The starting design was a nanobody that engaged its target, a putative metal-binding domain-containing protein from Oxalobacteraceae, through all three complementarity-determining regions (CDRs). All structures were computed, and every verdict on binding came from a prediction of interface quality, not from measurement.

Target sequence: MMLRKLSSALAAIFARSAAANPKIACFHCGERVRQKRVVQVVFDGVCRDVCCHGCAAILSTVEQLGQSKQYLAQKQQLD

Starting nanobody: QVQLQESGGGLVQPGGSLRLSCAASGTIISFYSMGWYRQAPGKERELVASISHSGGTKYAESVEGRFTISRDNVKNTLYLQMNSLKPEDTAMYYCRDKFYNSWGQGTQVTVSS

The two are predicted to dock like this:
Amino acid sequence: MMLRKLSSALAAIFARSAAANPKIACFHCGERVRQKRVVQVVFDGVCRDVCCHGCAAILSTVEQLGQSKQYLAQKQQLD
Amino acid sequence: QVQLQESGGGLVQPGGSLRLSCAASGTIISFYSMGWYRQAPGKERELVASISHSGGTKYAESVEGRFTISRDNVKNTLYLQMNSLKPEDTAMYYCRDKFYNSWGQGTQVTVSS
Repeated sequence: MMLRKLSSALAAIFARSAAANPKIACFHCGERVRQKRVVQVVFDGVCRDVCCHGCAAILSTVEQLGQSKQYLAQKQQLD
Repeated sequence: QVQLQESGGGLVQPGGSLRLSCAASGTIISFYSMGWYRQAPGKERELVASISHSGGTKYAESVEGRFTISRDNVKNTLYLQMNSLKPEDTAMYYCRDKFYNSWGQGTQVTVSS
């Protein structure tokens, strides 16, 4: 009974860990990374998940240059 | 609109070298994956080399060790250094911005004795 409770608790922890840390695609480059490793950046007023600080800096620079609408239009075509 | 202009092609003897350039406007090449492709007469266009926004490179097996892709972010220019050229490298070479799916006009490389 104690071993069965521990096994069920471990299974729930593993399932919760996998469900709580899914892989997501970087908004900029599409590289799939675990959610807990993503970097977040606000781009065009929306919080976007990216794989690294490099991609965050790219999006920030695109926005500073006034090119966020062109960027988003192209992303829409690719999807 | 993205514009890509290739240059640096020409006629060269086997074993020679060329450096191709691709001047870009309407895009910032360091932000996106860029590539060089080539097409010989009667053949399909094939990837030669690519460089990602993070600087990671890939090469076709037929050119690895002989060709080097690079970029100059200040000049917004993509390069292909081609060493130890062989007759089978003869083709029209194209620059591509993979995000905007834009292509240049091409530059001819001819390797012949």

Residues were numbered sequentially along each chain, without an antibody numbering scheme. In CDR1, Phe31 lay against the target's helical residues Ile58, Thr61 and Val62 and made a backbone hydrogen bond to target His28, while Tyr32 touched target His28 and Tyr71. In CDR2, His53 met the target's His28, Cys29, Cys55 and Ile58. In CDR3, Phe99 rested on the target's helical Tyr71, Gln74, Lys75 and Leu78, with a backbone hydrogen bond to Gln74, and Tyr100 also touched that glutamine. Each mutant was built from, and compared with, the current lead, the best design up to that point. All replacements were in the nanobody.

The first mutant combined Phe31→Val with Tyr100→Phe, altering the ring on target Ile58, Thr61 and Val62 and the ring beside target Gln74. It was predicted to diminish binding sharply, and the model could not place it reliably on the target. Valine may have been too small to cover the helix, but its effect could not be separated from the loss of the tyrosine hydroxyl.

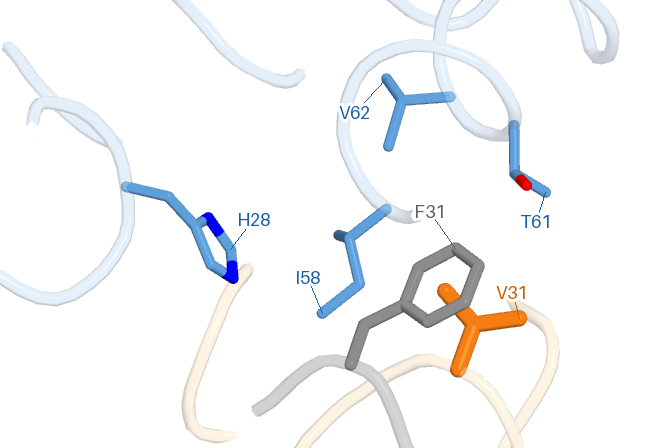
Phe31→Val with target His28, Ile58, Thr61 and Val62, showing the old side chain in gray, the new one in orange and target residues in blue. Dashes in these pictures mark polar contacts in a single prediction; some don't hold up in repeat predictions, and the text doesn't count them.

Tyr32→Glu replaced the CDR1 ring that touched target His28 and Tyr71. By the model, this mutant was far less likely to bind. No dependable complex emerged, perhaps because a flexible, charged side chain could not supply the flat surface that tyrosine had offered those rings.

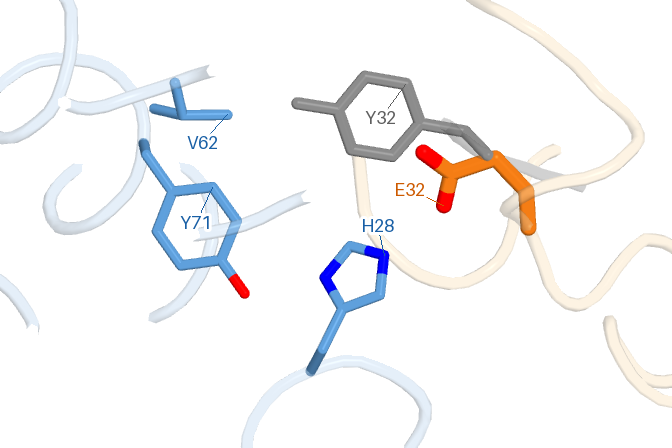
Tyr32→Glu with target His28, Val62 and Tyr71.

Ser54→His changed a CDR2 residue that had no consistent contact with the target. The replacement was predicted to boost binding, and the mutant became the current lead. The histidine lightly brushed target Cys29, Glu31, Cys51, Cys52 and Cys55. Its larger ring probably extended the interface to a cysteine-rich patch that serine had been too short to reach.

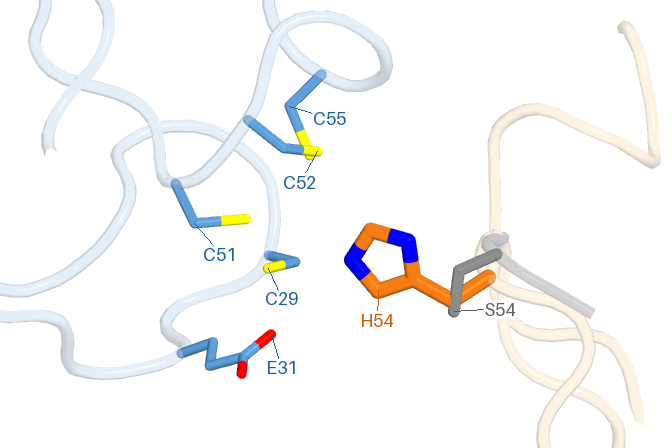
Ser54→His with target Cys29, Glu31, Cys51, Cys52 and Cys55.

In CDR3, Tyr100→His exchanged a ring that, in the current lead, touched target Gln70 and Gln74. The model rated this mutant more likely to bind, and His100 was carried forward. It retained only the Gln74 contact, and the nanobody's Tyr32 lost touch with target Tyr71. A compact polar ring may have suited the glutamine, although the contacts alone did not explain the gain.

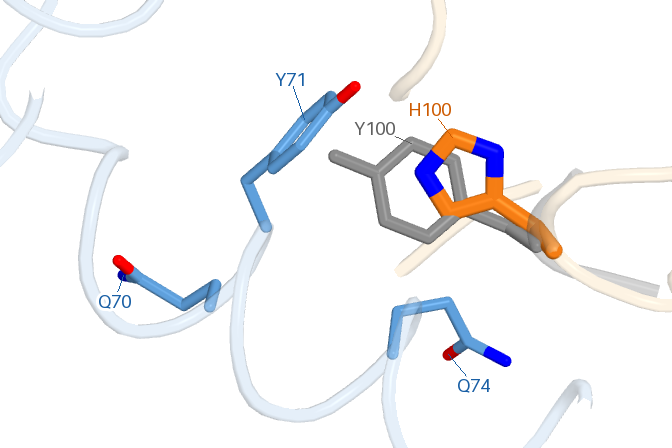
Tyr100→His with target Gln70, Tyr71 and Gln74.

Gly56→Arg added a side chain at a CDR2 position that had made no lasting contact with the target. A boost in binding was predicted, so this mutant took over as the current lead. Arg56 formed a salt bridge with Glu31, on a strand of the target. The long, positively charged side chain evidently reached an acidic partner that glycine had left unused.

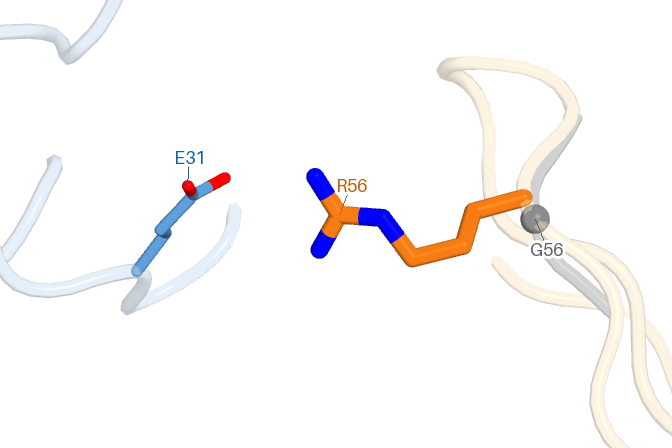
Gly56→Arg with target Glu31.

His54→Val was paired with Phe99→Trp. His54 had by then settled against target Cys52, and Phe99 lay on target Tyr71, Gln74, Lys75 and Leu78. The pair was much less likely to bind, by the model, and its position on the target was uncertain. Valine may have fallen short of the cysteine, or tryptophan may have crowded the helix; neither could be blamed individually.

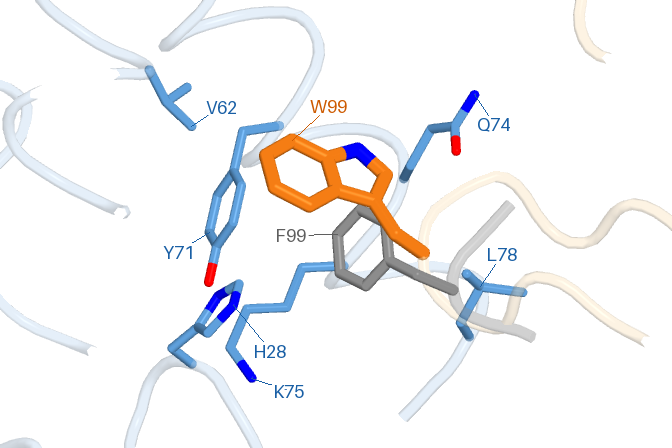
Phe99→Trp with target Tyr71, Gln74, Lys75 and Leu78.

Phe99→Leu placed a branched aliphatic side chain where the ring had met target Tyr71, Gln74, Lys75 and Leu78. This was predicted to diminish binding greatly. The model found no convincing arrangement of the chains, which suggested that the site needed the size and shape of phenylalanine as well as its hydrophobicity.

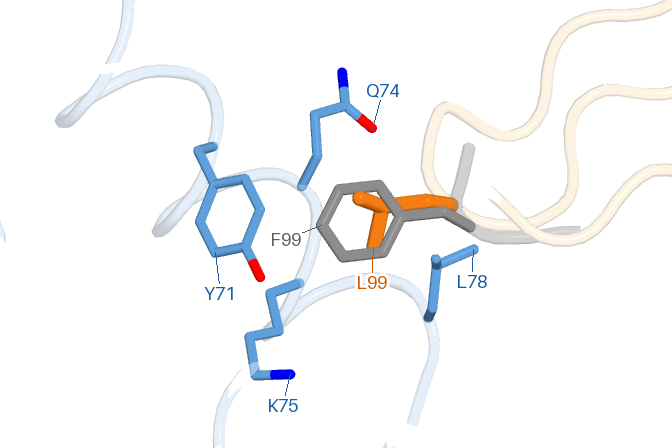
Phe99→Leu with target Tyr71, Gln74, Lys75 and Leu78.

Phe31→Gln substituted a polar amide for the ring on target Ile58, Thr61 and Val62. The modelled likelihood of binding fell steeply, and no reliable placement was obtained. Glutamine probably covered this largely nonpolar surface poorly, while offering polar groups that had few partners there.

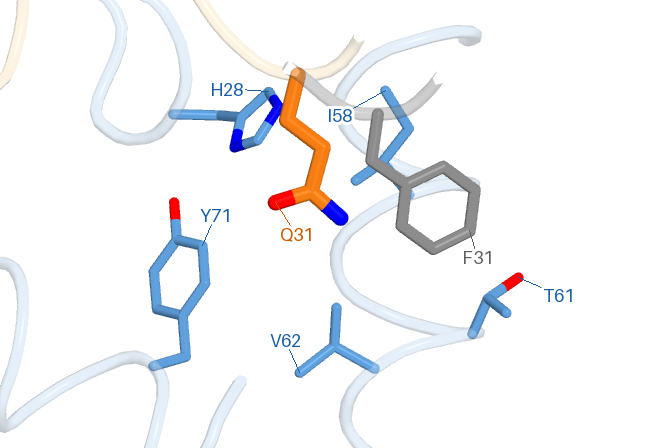
Phe31→Gln with target His28, Ile58, Thr61 and Val62.

Phe31→Tyr and Tyr32→Met together changed adjacent CDR1 rings, the former on target Ile58, Thr61 and Val62 and the latter against target His28. The model judged this mutant far less likely to bind and left its orientation unresolved. The added hydroxyl at position 31, the lost ring at position 32, or both could have been responsible.

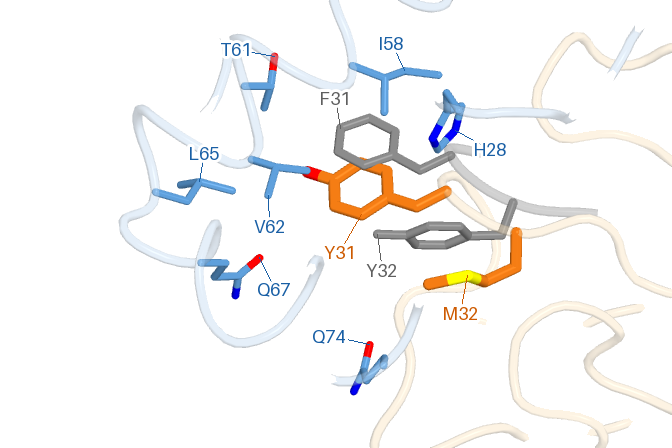
Phe31→Tyr and Tyr32→Met with target His28, Ile58, Thr61 and Val62.

Phe99→Tyr added a hydroxyl to the ring that lay on target Tyr71, Gln74, Lys75 and Leu78. Binding was predicted to diminish sharply. Tyr99 kept those neighbours and gained a hydrogen bond to the backbone of target Tyr71, but the backbone hydrogen bond to target Gln74 disappeared. Accommodating the hydroxyl may have shifted CDR3, in which case the new bond did not compensate for the disturbed fit.

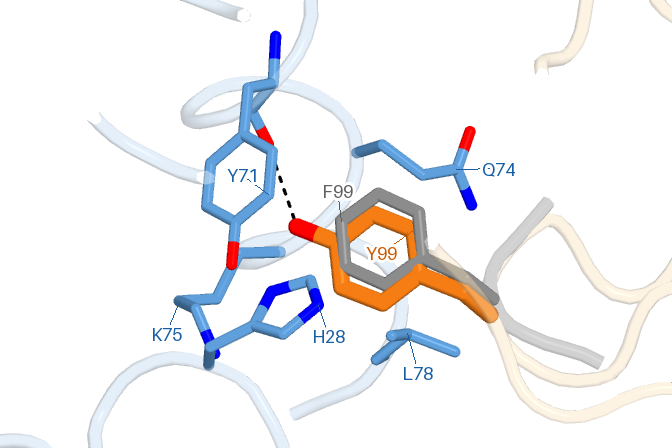
Phe99→Tyr with target Tyr71, Gln74, Lys75 and Leu78.

With Phe99→Ile, the residue bearing on target Tyr71, Gln74, Lys75 and Leu78 became smaller and branched close to the backbone. The mutant was much less likely to bind, by the model, and yielded no trustworthy complex. Taken with leucine and tyrosine, this pointed to a site closely matched to an unsubstituted phenyl ring.

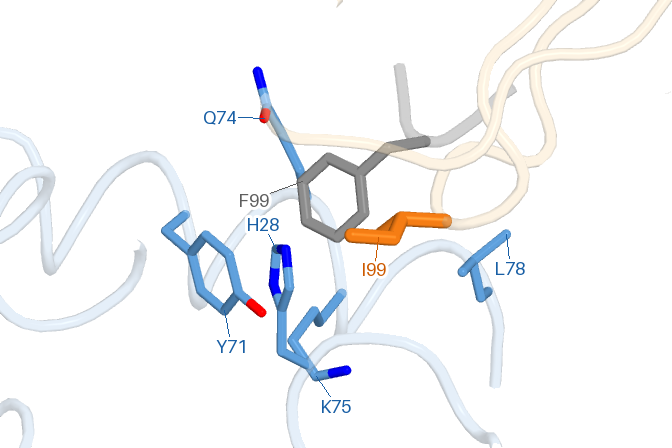
Phe99→Ile with target Tyr71, Gln74, Lys75 and Leu78.

Tyr32→Met was next made alone, replacing the ring against target His28. The model predicted that it would greatly diminish binding and could not settle on a binding mode. Since uncharged methionine fared as glutamate had, loss of the tyrosine ring was the likelier common cause. This replacement was also enough to account for the earlier result with Phe31→Tyr, leaving the effect of Tyr31 unknown.

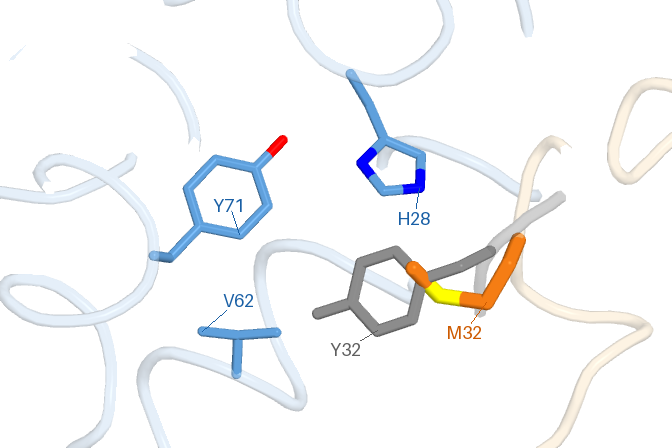
Tyr32→Met with target His28, Val62 and Tyr71.

Ile28→Leu moved the branch point of a CDR1 side chain that only grazed target Leu65. By the model, the mutant was far less likely to bind. Leu28 made no consistent contact with the target, but losing so slight a contact hardly explained the size of the drop. Isoleucine may have helped to shape the loop carrying Phe31 and Tyr32.

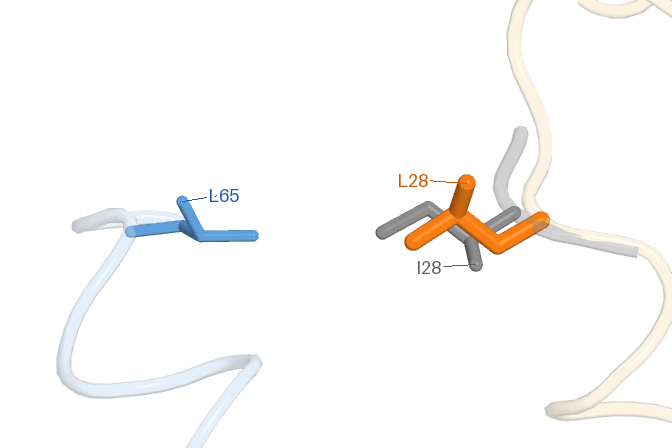
Ile28→Leu with target Leu65.

Phe31→Arg introduced a positive charge where the ring had covered target Ile58, Thr61 and Val62. It was predicted to diminish binding severely, with no credible docked structure. None of these helical residues offered an opposite charge, so arginine probably sacrificed nonpolar contact and gained little in return.

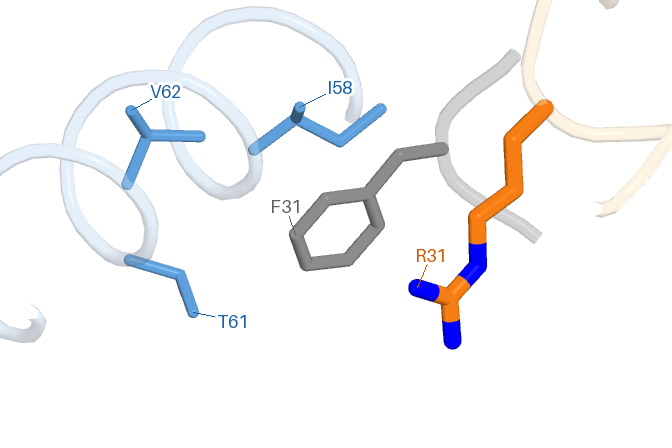
Phe31→Arg with target Ile58, Thr61 and Val62.

Tyr32→Glu was then repeated in the current lead, which now carried His54, Arg56 and His100 and in which Tyr32 touched only target His28. The mutant was again much less likely to bind, by the model, and could not be positioned with confidence. The accumulated replacements apparently had not made the tyrosine dispensable.

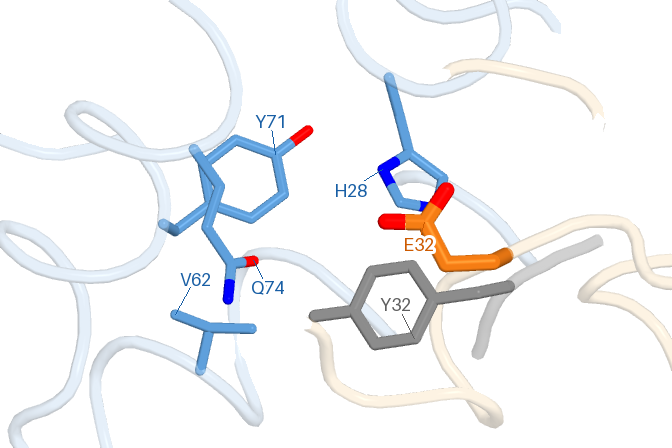
Tyr32→Glu with target His28, Val62, Tyr71 and Gln74.

Phe31→Leu kept a hydrophobic residue in place of the ring on target Ile58, Thr61 and Val62. A large drop in binding was predicted, and the complex was poorly defined. Because leucine fared like glutamine and arginine, nonpolar character alone seemed insufficient; the broad face of the ring probably mattered too.

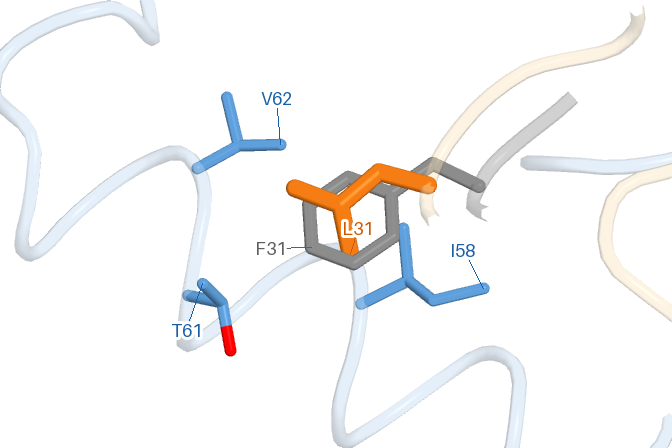
Phe31→Leu with target Ile58, Thr61 and Val62.

Phe31→Ile and Phe99→Trp changed both the CDR1 ring on target Ile58, Thr61 and Val62 and the CDR3 ring on target Tyr71, Gln74, Lys75 and Leu78. The model made this mutant far less likely to bind and gave it no reliable placement. Either replacement could have spoiled a close fit, and since neither was tested alone, their shares remained unknown.

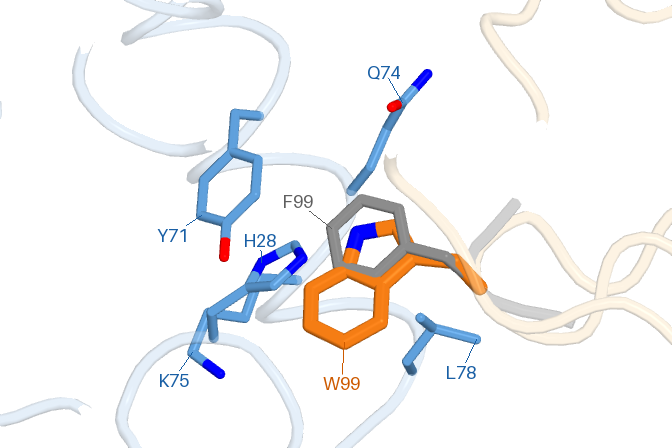
Phe99→Trp with target Tyr71, Gln74, Lys75 and Leu78.

His100→Ser shortened the CDR3 side chain that rested against target Gln74. This was predicted to diminish binding markedly. Serine only skimmed the glutamine, and the nanobody's Phe99 lost its backbone hydrogen bond to the same residue. A ring at position 100, whether tyrosine or histidine, probably helped to hold CDR3 against the helix.

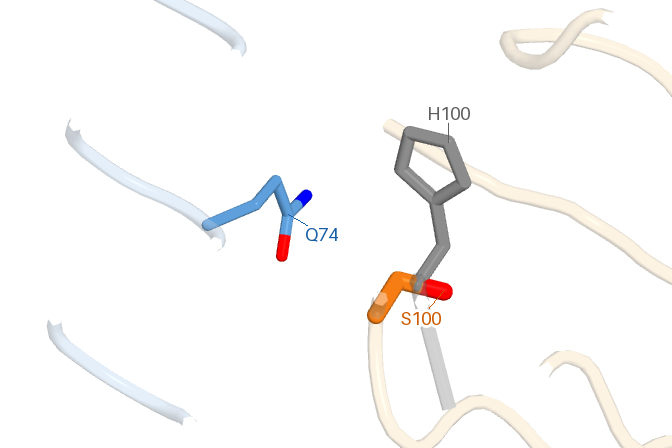
His100→Ser with target Gln74.

Ser33→Thr was combined with His53→Asn. Ser33, in CDR1, had no regular contact with the target, whereas His53, in CDR2, touched target His28, Cys29, Cys55 and Ile58. Together the replacements were predicted to boost binding, and both were kept. Thr33 remained clear of the target, Asn53 retained only the Ile58 contact, and the nanobody's His54 moved from target Cys52 to Cys29. The smaller asparagine may have let CDR2 settle differently, or threonine may have steadied CDR1, but neither could be credited separately.

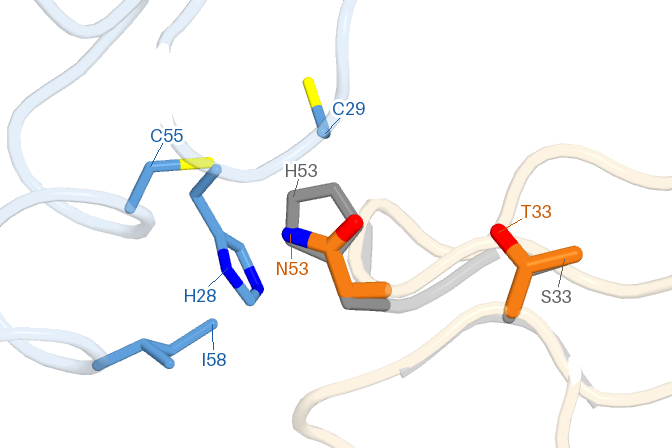
His53→Asn and Ser33→Thr with target His28, Cys29, Cys55 and Ile58.

That mutant was the best design overall. It carried Ser33→Thr, His53→Asn, Ser54→His, Gly56→Arg and Tyr100→His. The model rated it far more likely to bind than the starting design and predicted its interface with confidence.

Final nanobody: QVQLQESGGGLVQPGGSLRLSCAASGTIISFYTMGWYRQAPGKERELVASISNHGRTKYAESVEGRFTISRDNVKNTLYLQMNSLKPEDTAMYYCRDKFHNSWGQGTQVTVSS

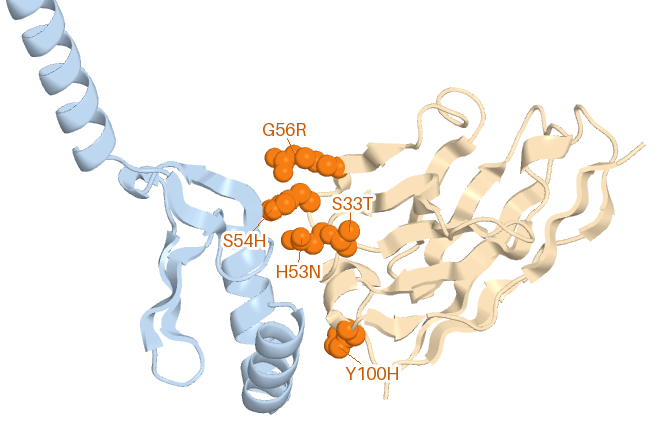
The whole final complex, with the target in pale blue, the nanobody in pale orange and side chains that differ from the start as orange spheres.

For this target, the predictions favored an aromatic core: Phe31 on the target's Ile58, Thr61 and Val62, Tyr32 against target His28, and Phe99 on the target's Tyr71, Gln74, Lys75 and Leu78. The phenylalanines also made backbone hydrogen bonds to target His28 and Gln74, respectively. Around that core, the model preferred polar or charged side chains with enough reach: histidine at position 54 by the target's cysteines, arginine at 56 opposite target Glu31, and histidine at 100 against target Gln74. Asn53, on target Ile58, was favored in combination with Thr33, which made no direct contact. The changes to avoid, according to the predictions, were aliphatic, polar or charged substitutes for the core rings, an added hydroxyl on the ring at position 99, a side chain as small as serine at 100, and leucine in place of the nanobody's Ile28.